# Editing a minibinder against a flavin reductase-like protein

A site that mixes aromatic and aliphatic side chains with charged ones poses a double problem: a binder must cover the nonpolar surface while leaving each charge a partner or access to water. Such a site, on a flavin reductase-like domain-containing protein from a Streptosporangiales bacterium, was the target of a 65-residue, two-helix minibinder. All structures and binding outcomes here were computer predictions, not measurements.

Target sequence: MPDPLDDKQVRTGFNRLAVAVAIVSTFDGDEPHGSTGMAWAEHVDPPLVLTTLRRAGASRRLVEATGMFGVSVLDEGQDEYVRRFAAKSHRPGDRFDGVPYAPGPRLGLPLLDGCVATFECEVKDIHPFGGHDIVVGEAVSATASGDQRALVHYDGHLWALRRDAQ

Starting binder: MEEITEQQAQAQKRMAAFLLAAIRLLKKNKGGGGKSKKLIKEAKKFLKDLEEMLEEMDKLFGDDD

Each design was compared with the parent sequence, meaning the best binder up to that point. Edits always refer to the binder.

## E2Y + Q12L + K13H

Binder E2 lay against target W159, while Q12 and K13 only grazed the target, near W40 and E42 respectively. The variant's predicted grip was looser than before, and the edits were dropped. No reliable pose emerged, so contacts could not explain the loss.

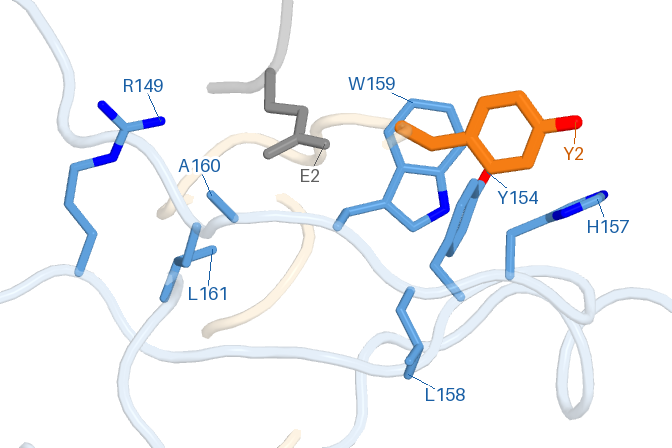
E2Y near target W159, with the variant laid onto the earlier pose, the old side chain gray, the new one orange and target residues blue. Dashes in these pictures mark polar contacts in a single prediction; the text follows the consensus of the predictions, so the two can differ.

## L19M

L19, in the binder's first helix, packed against target W40 and L50. This edit improved predicted binding and entered the parent sequence. Methionine kept both contacts and also reached target I134, suggesting that a longer, flexible side chain filled this hydrophobic patch better.

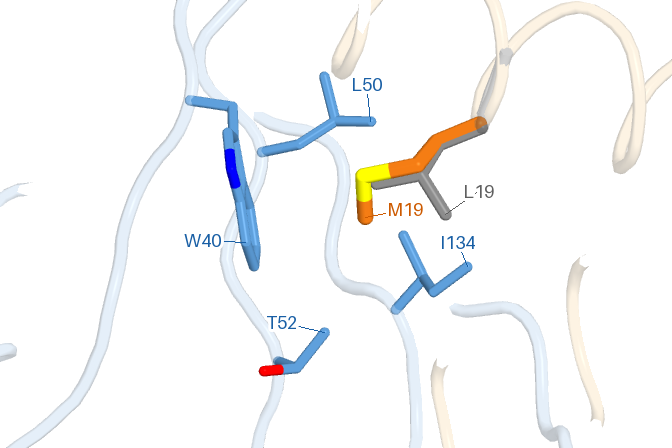
L19M among target W40, L50, T52 and I134.

## E51Q + F61L + G62E

In the binder's second helix, E51 hydrogen-bonded to target H132 and the G131 backbone, and F61 rested on target V82 and L158. Loop residue G62 skimmed target A86. The prediction was a setback, and the parent sequence stood. Q51 lost the hydrogen bonds and L61 no longer reached L158, either of which could have cost binding. E62 paired with target R54, but binder D63 lost its own salt bridge there.

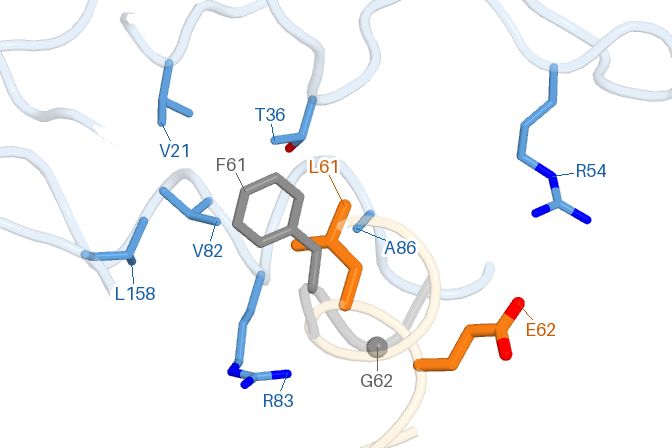
F61L and G62E near target R54, V82, A86 and L158.

## I23T + L47I + E55H

Binder I23 sat on target H127 and I134, L47 sat on target F129, and E55 brushed target H132. Given these edits, the binder was expected to bind far worse, so none was kept. There was no dependable pose to inspect, although making position 23 polar or reshaping position 47 could have disturbed hydrophobic packing.

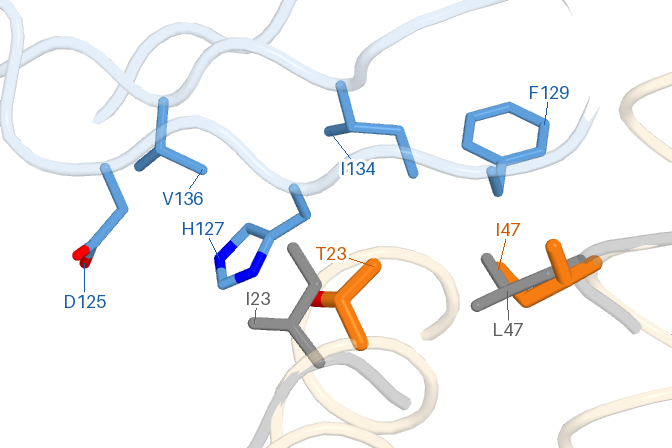
I23T and L47I near target H127, F129 and I134.

## E3T + A17R + L60E

Binder E3 formed salt bridges with target R149 and R162, A17 lay just within reach of target E42, and L60 leaned on target G156. Engineered into the parent sequence, the edits tightened modelled binding and were carried forward. T3 hydrogen-bonded to R162, R17 formed a salt bridge with E42, and E60 hydrogen-bonded to target H153. Better polar pairing probably helped, though no edit was isolated.

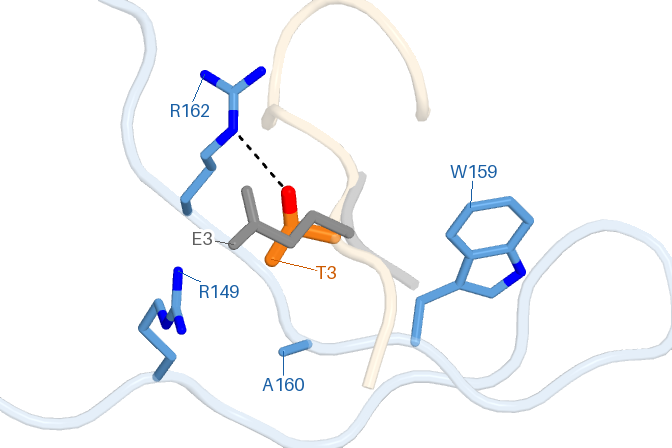
E3T beside target R149, A160 and R162.

## T3F + L50V + G62L

Binder T3 hydrogen-bonded to target R162, L50 packed against target F14 and F129, and G62 had little contact. The variant's computed affinity was much lower, and it was discarded. F3 could not keep the hydrogen bond, and L62 pressed against target R54 and A86. The shorter V50 left F129 and scarcely reached F14, possibly opening a gap between those rings.

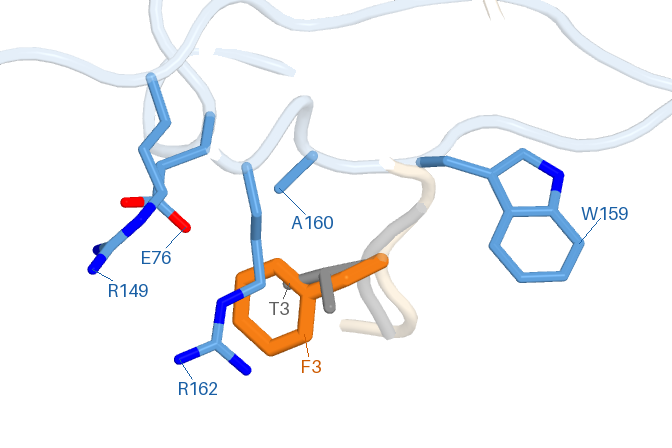
T3F beside target W159, A160 and R162.

## Q12N + M57F + D64Q

Binder Q12 had no stable partner, M57 lay on target M38 and H153, and D64 touched target A86, A87, K88 and R95. The predicted grip was tighter, making this design the parent sequence. N12 met target L17, F57 added target T36 to methionine's contacts, and Q64 stayed along the A86–K88 loop. Binder E60 and D63 gained salt bridges to target R83 and R95 respectively. Fuller packing and new charge pairs may both have contributed.

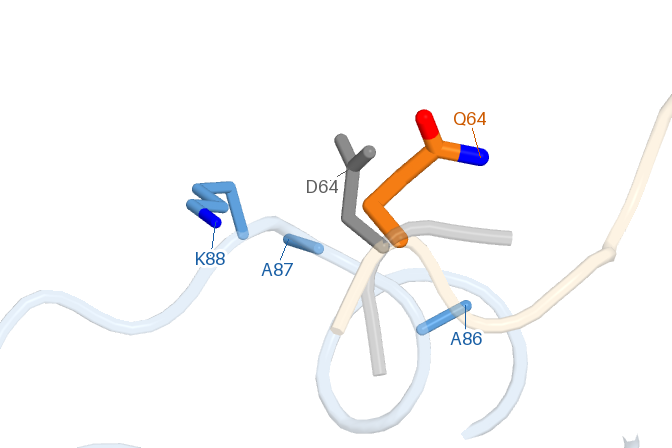
D64Q along target A86, A87 and K88.

## Q8S + K27F + D65F

Binder Q8 grazed target Y154 and R162. K27 formed a salt bridge with target D125, while terminal D65 formed one with target R95 and hydrogen-bonded to target S89. These edits impaired predicted binding and were set aside. S8 made little contact, F27 settled on target H127, and F65 only brushed target K88. The aromatic rings probably failed to repay the lost salt bridges.

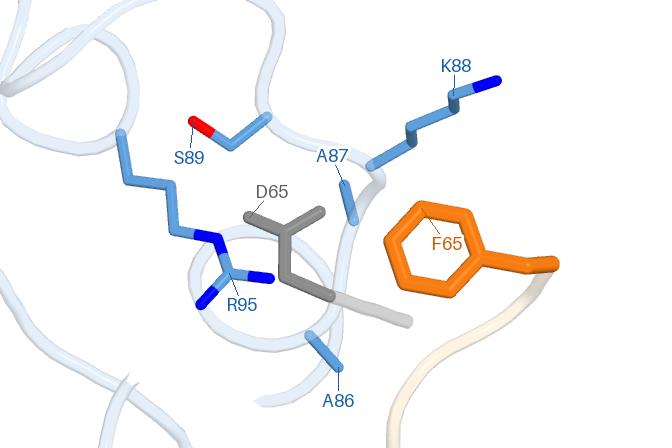
D65F near target K88, S89 and R95, with the old binder laid onto the new pose.

## Q8R + A9L + R17A

Binder Q8 was marginally engaged, A9 touched target A18 and Y154, and R17 paired with target E42. The prediction was a neutral change, leaving the parent sequence in place. R8 hydrogen-bonded to Y154, L9 packed on A18 and target L161, and A17 gave up the salt bridge. Either that bridge mattered little or the gains offset it.

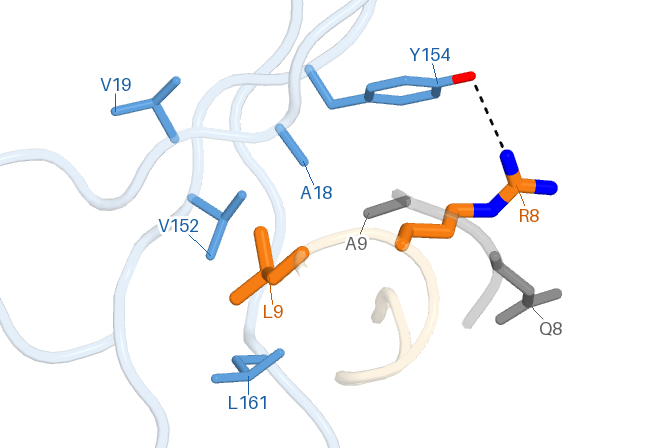
Q8R and A9L near target A18, Y154 and L161, with the old binder laid onto the new pose.

## L54V + D58E

Binder L54 contacted target T52, F129 and H132, and D58 hydrogen-bonded to the same histidine. The variant was expected to bind no differently and was not adopted. V54 exchanged F129 for target M38, while E58 kept the hydrogen bond and lay against target R54. Retaining the chemical character of both residues may have limited the effect.

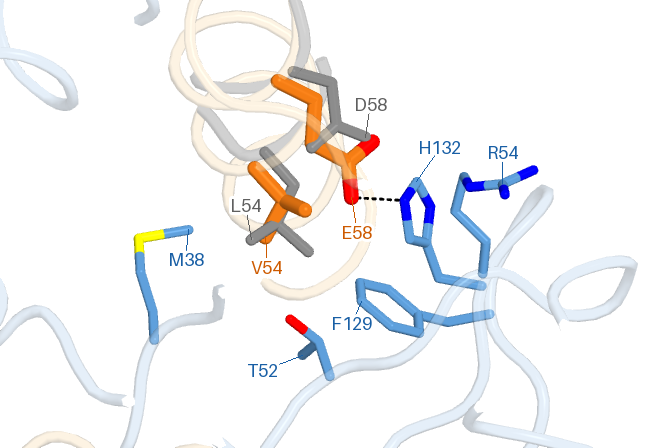
L54V and D58E among target M38, T52, R54, F129 and H132.

## G31A + D63I

G31, in the binder's connecting loop, had no lasting target contact. Binder D63 touched target S35 and R54 and formed a salt bridge with target R95. The edits left modelled binding about level and were not retained. A31 stayed free, while I63 packed on target T36 and A86. That packing, or a new salt bridge from binder E55 to R54, may have compensated for the lost pair.

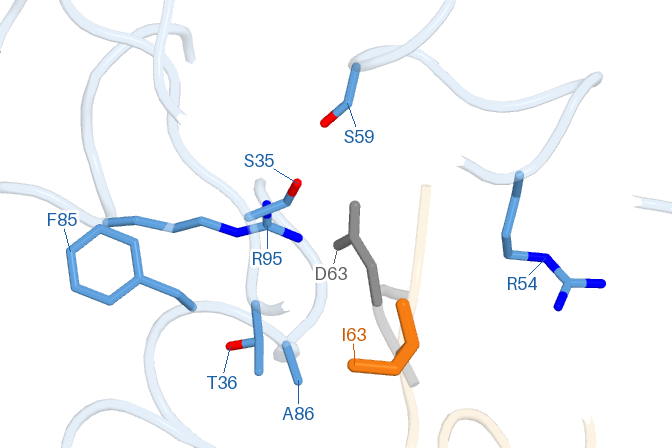
D63I near target S35, T36, A86 and R95.

## K13Q

Binder K13 had no consistent partner on the target. The variant's computed affinity was about the same, so lysine stayed. Glutamine found no partner either, which probably explained why removing the charge mattered little.

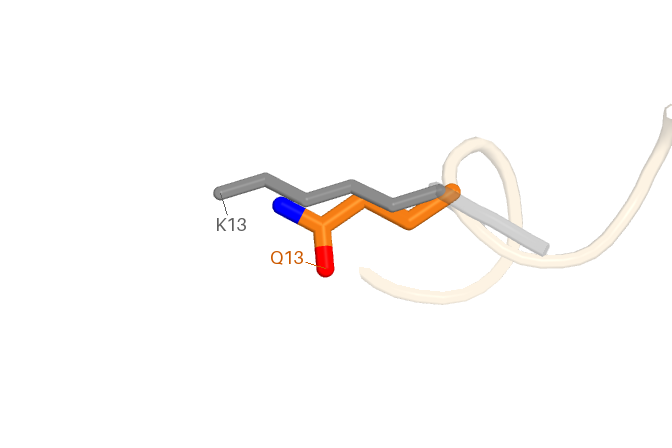
K13Q, with no target residue close enough to be drawn.

## E2Y + M19F + I23H

Binder E2 contacted target W159 and A160, M19 spanned target W40, L50 and I134, and I23 touched target H127 and I134. The predicted grip was far looser, and the design was rejected. Y2 lost steady contact, F19 left W40 and L50 for target F129, and H23 lost I134. A rigid ring at 19 and a polar one at 23 may have fitted the hydrophobic patch poorly.

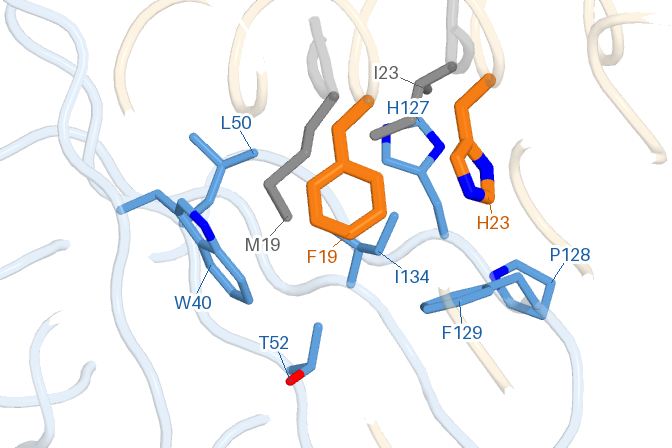
M19F and I23H near target W40, L50, H127, F129 and I134.

## D49E

Binder D49 skirted target R11 and N15. Lengthening it did not appreciably move predicted binding, and the parent sequence was unchanged. E49 reached target F14, but a glutamate presumably gained little from touching an aromatic ring.

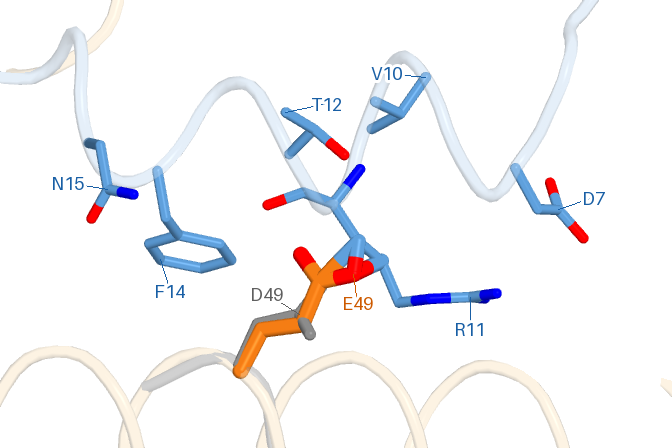
D49E near target R11, F14 and N15.

## A9K + D58E

Binder A9 rested on target A18 and Y154, and D58 hydrogen-bonded to target H132. The prediction was an improvement, and both edits joined the parent sequence. K9 had no steady contact, but binder Q8 now packed on target L161, and N12 packed on target W40 and hydrogen-bonded to the target's A39 backbone. E58 again added contact with target R54. Since D58E had been neutral alongside L54V, a reseated first helix may have contributed, though neither edit was tested alone.

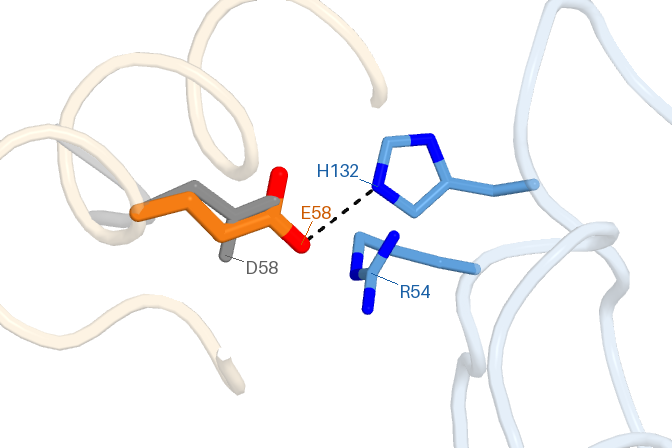
D58E beside target R54 and H132.

## N12H + E42L + L47Y

Binder N12 hydrogen-bonded to the target backbone at A39 and A41, binder E42 grazed target L5, and L47 packed on target F129. With these edits the binder was expected to bind much worse, and they were abandoned. H12 lost its contacts, L42 remained peripheral, and Y47 touched F129 and target I134. The missing backbone bonds were a plausible cause, as was the bulk of tyrosine.

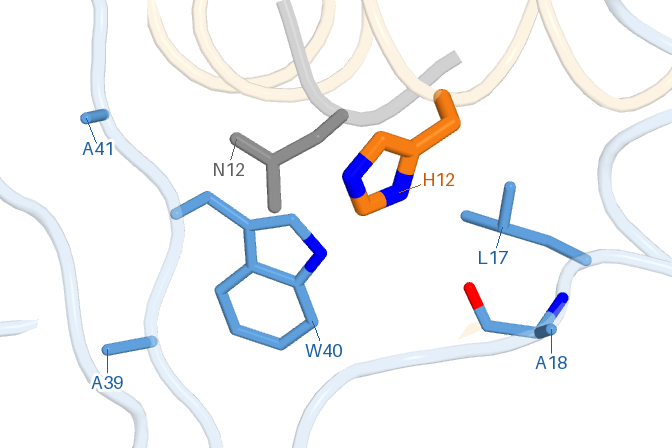
N12H near target A39, W40 and A41.

## F18L + L39M + E58R

Binder F18 lay on target P4, L39 had no regular contact, and E58 touched target R54 and hydrogen-bonded to target H132. The edits loosened modelled binding and were not kept. L18 touched P4 and target L5, and M39 reached target D3. R58 lost the hydrogen bond and placed a positive charge against R54, a likely source of repulsion.

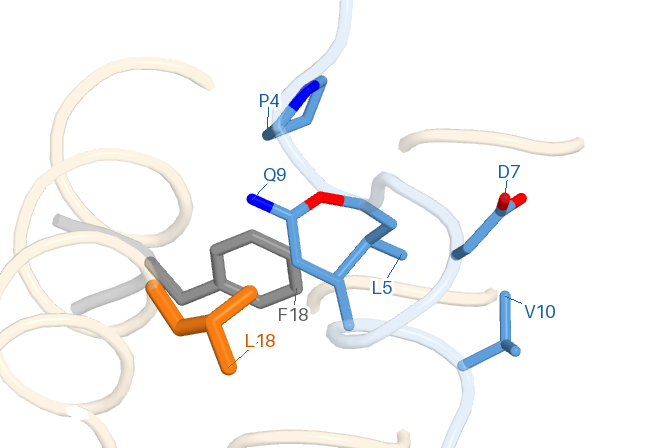
F18L near target P4 and L5.

## K13Q in the newer parent sequence

Binder K13 now skimmed target A41, E42 and H43. The variant's computed affinity was again about the same, and lysine remained. Q13 hydrogen-bonded to target E42 and packed on H43, but perhaps only replaced bonds otherwise made with water.

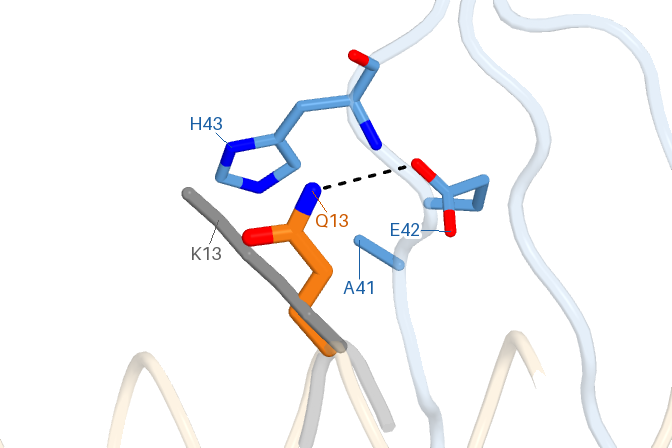
K13Q beside target A41, E42 and H43.

## Q8K + D65N

Binder Q8 hydrogen-bonded to the backbone of target A18 and packed on target L161, while D65 bonded to target S89 and paired with target R95. The predicted grip was looser, so the parent sequence stood. K8 kept only its packing on A18. N65 kept the backbone bonds but lost the salt bridge and the bond to the S89 side chain. Polar losses at either position could have accounted for the decline.

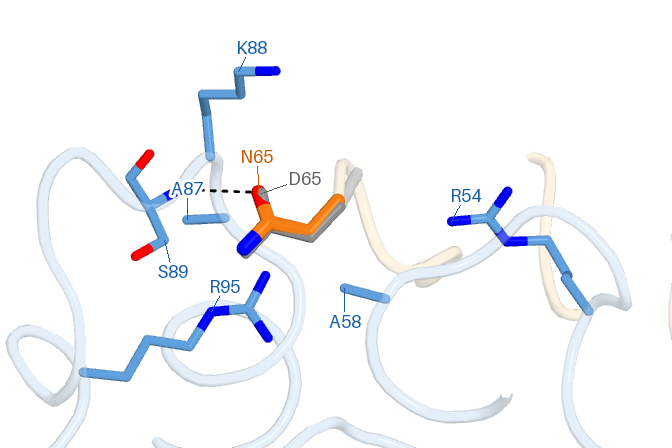
D65N near target A58, S89 and R95.

## What the predictions favored

The best design carried E3T, A9K, Q12N, A17R, L19M, M57F, D58E, L60E and D64Q. It was predicted to bind far better than the starting binder, with a confidently modelled interface.

Final binder: METITEQQKQANKRMARFMLAAIRLLKKNKGGGGKSKKLIKEAKKFLKDLEEMLEEFEKEFGDQD

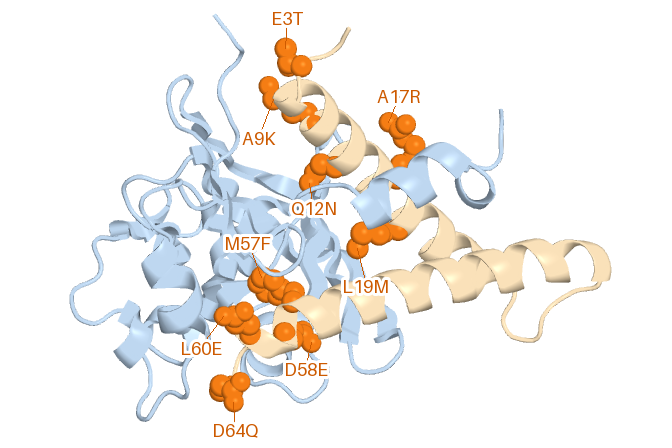
The final complex, with the target pale blue, the binder pale orange and side chains that differ from the start as orange spheres.

The predictions favored a hydrophobic center. Binder M15, M19, L20 and I23 covered the target surface formed by W40, L48, L50, I134 and V136, with methionine at 19 the only gain traced to a single edit. Binder L47, L50 and L54 surrounded target F129, while aromatic F57 and F61 lay against target H153 and nearby nonpolar residues.

Around that center, the favored designs offered matched polar groups: amides at binder positions 8 and 12 for the target backbone, glutamates at 51 and 58 for target H132, lysine at 27 for target D125, and acids at 60 and 65 for target R83 and R95. Binder positions 13 and 49 tolerated the edits tried, and the salt bridges from 17 and 63 could be traded for other contacts.

The predictions argued against polar residues at binder position 23, rings at 12 or 19, replacing leucine at 47, shortening 50 or 61, a positive charge at 58, and removing the acid at 65. Each of these came with other edits, so they remained cautions rather than isolated effects.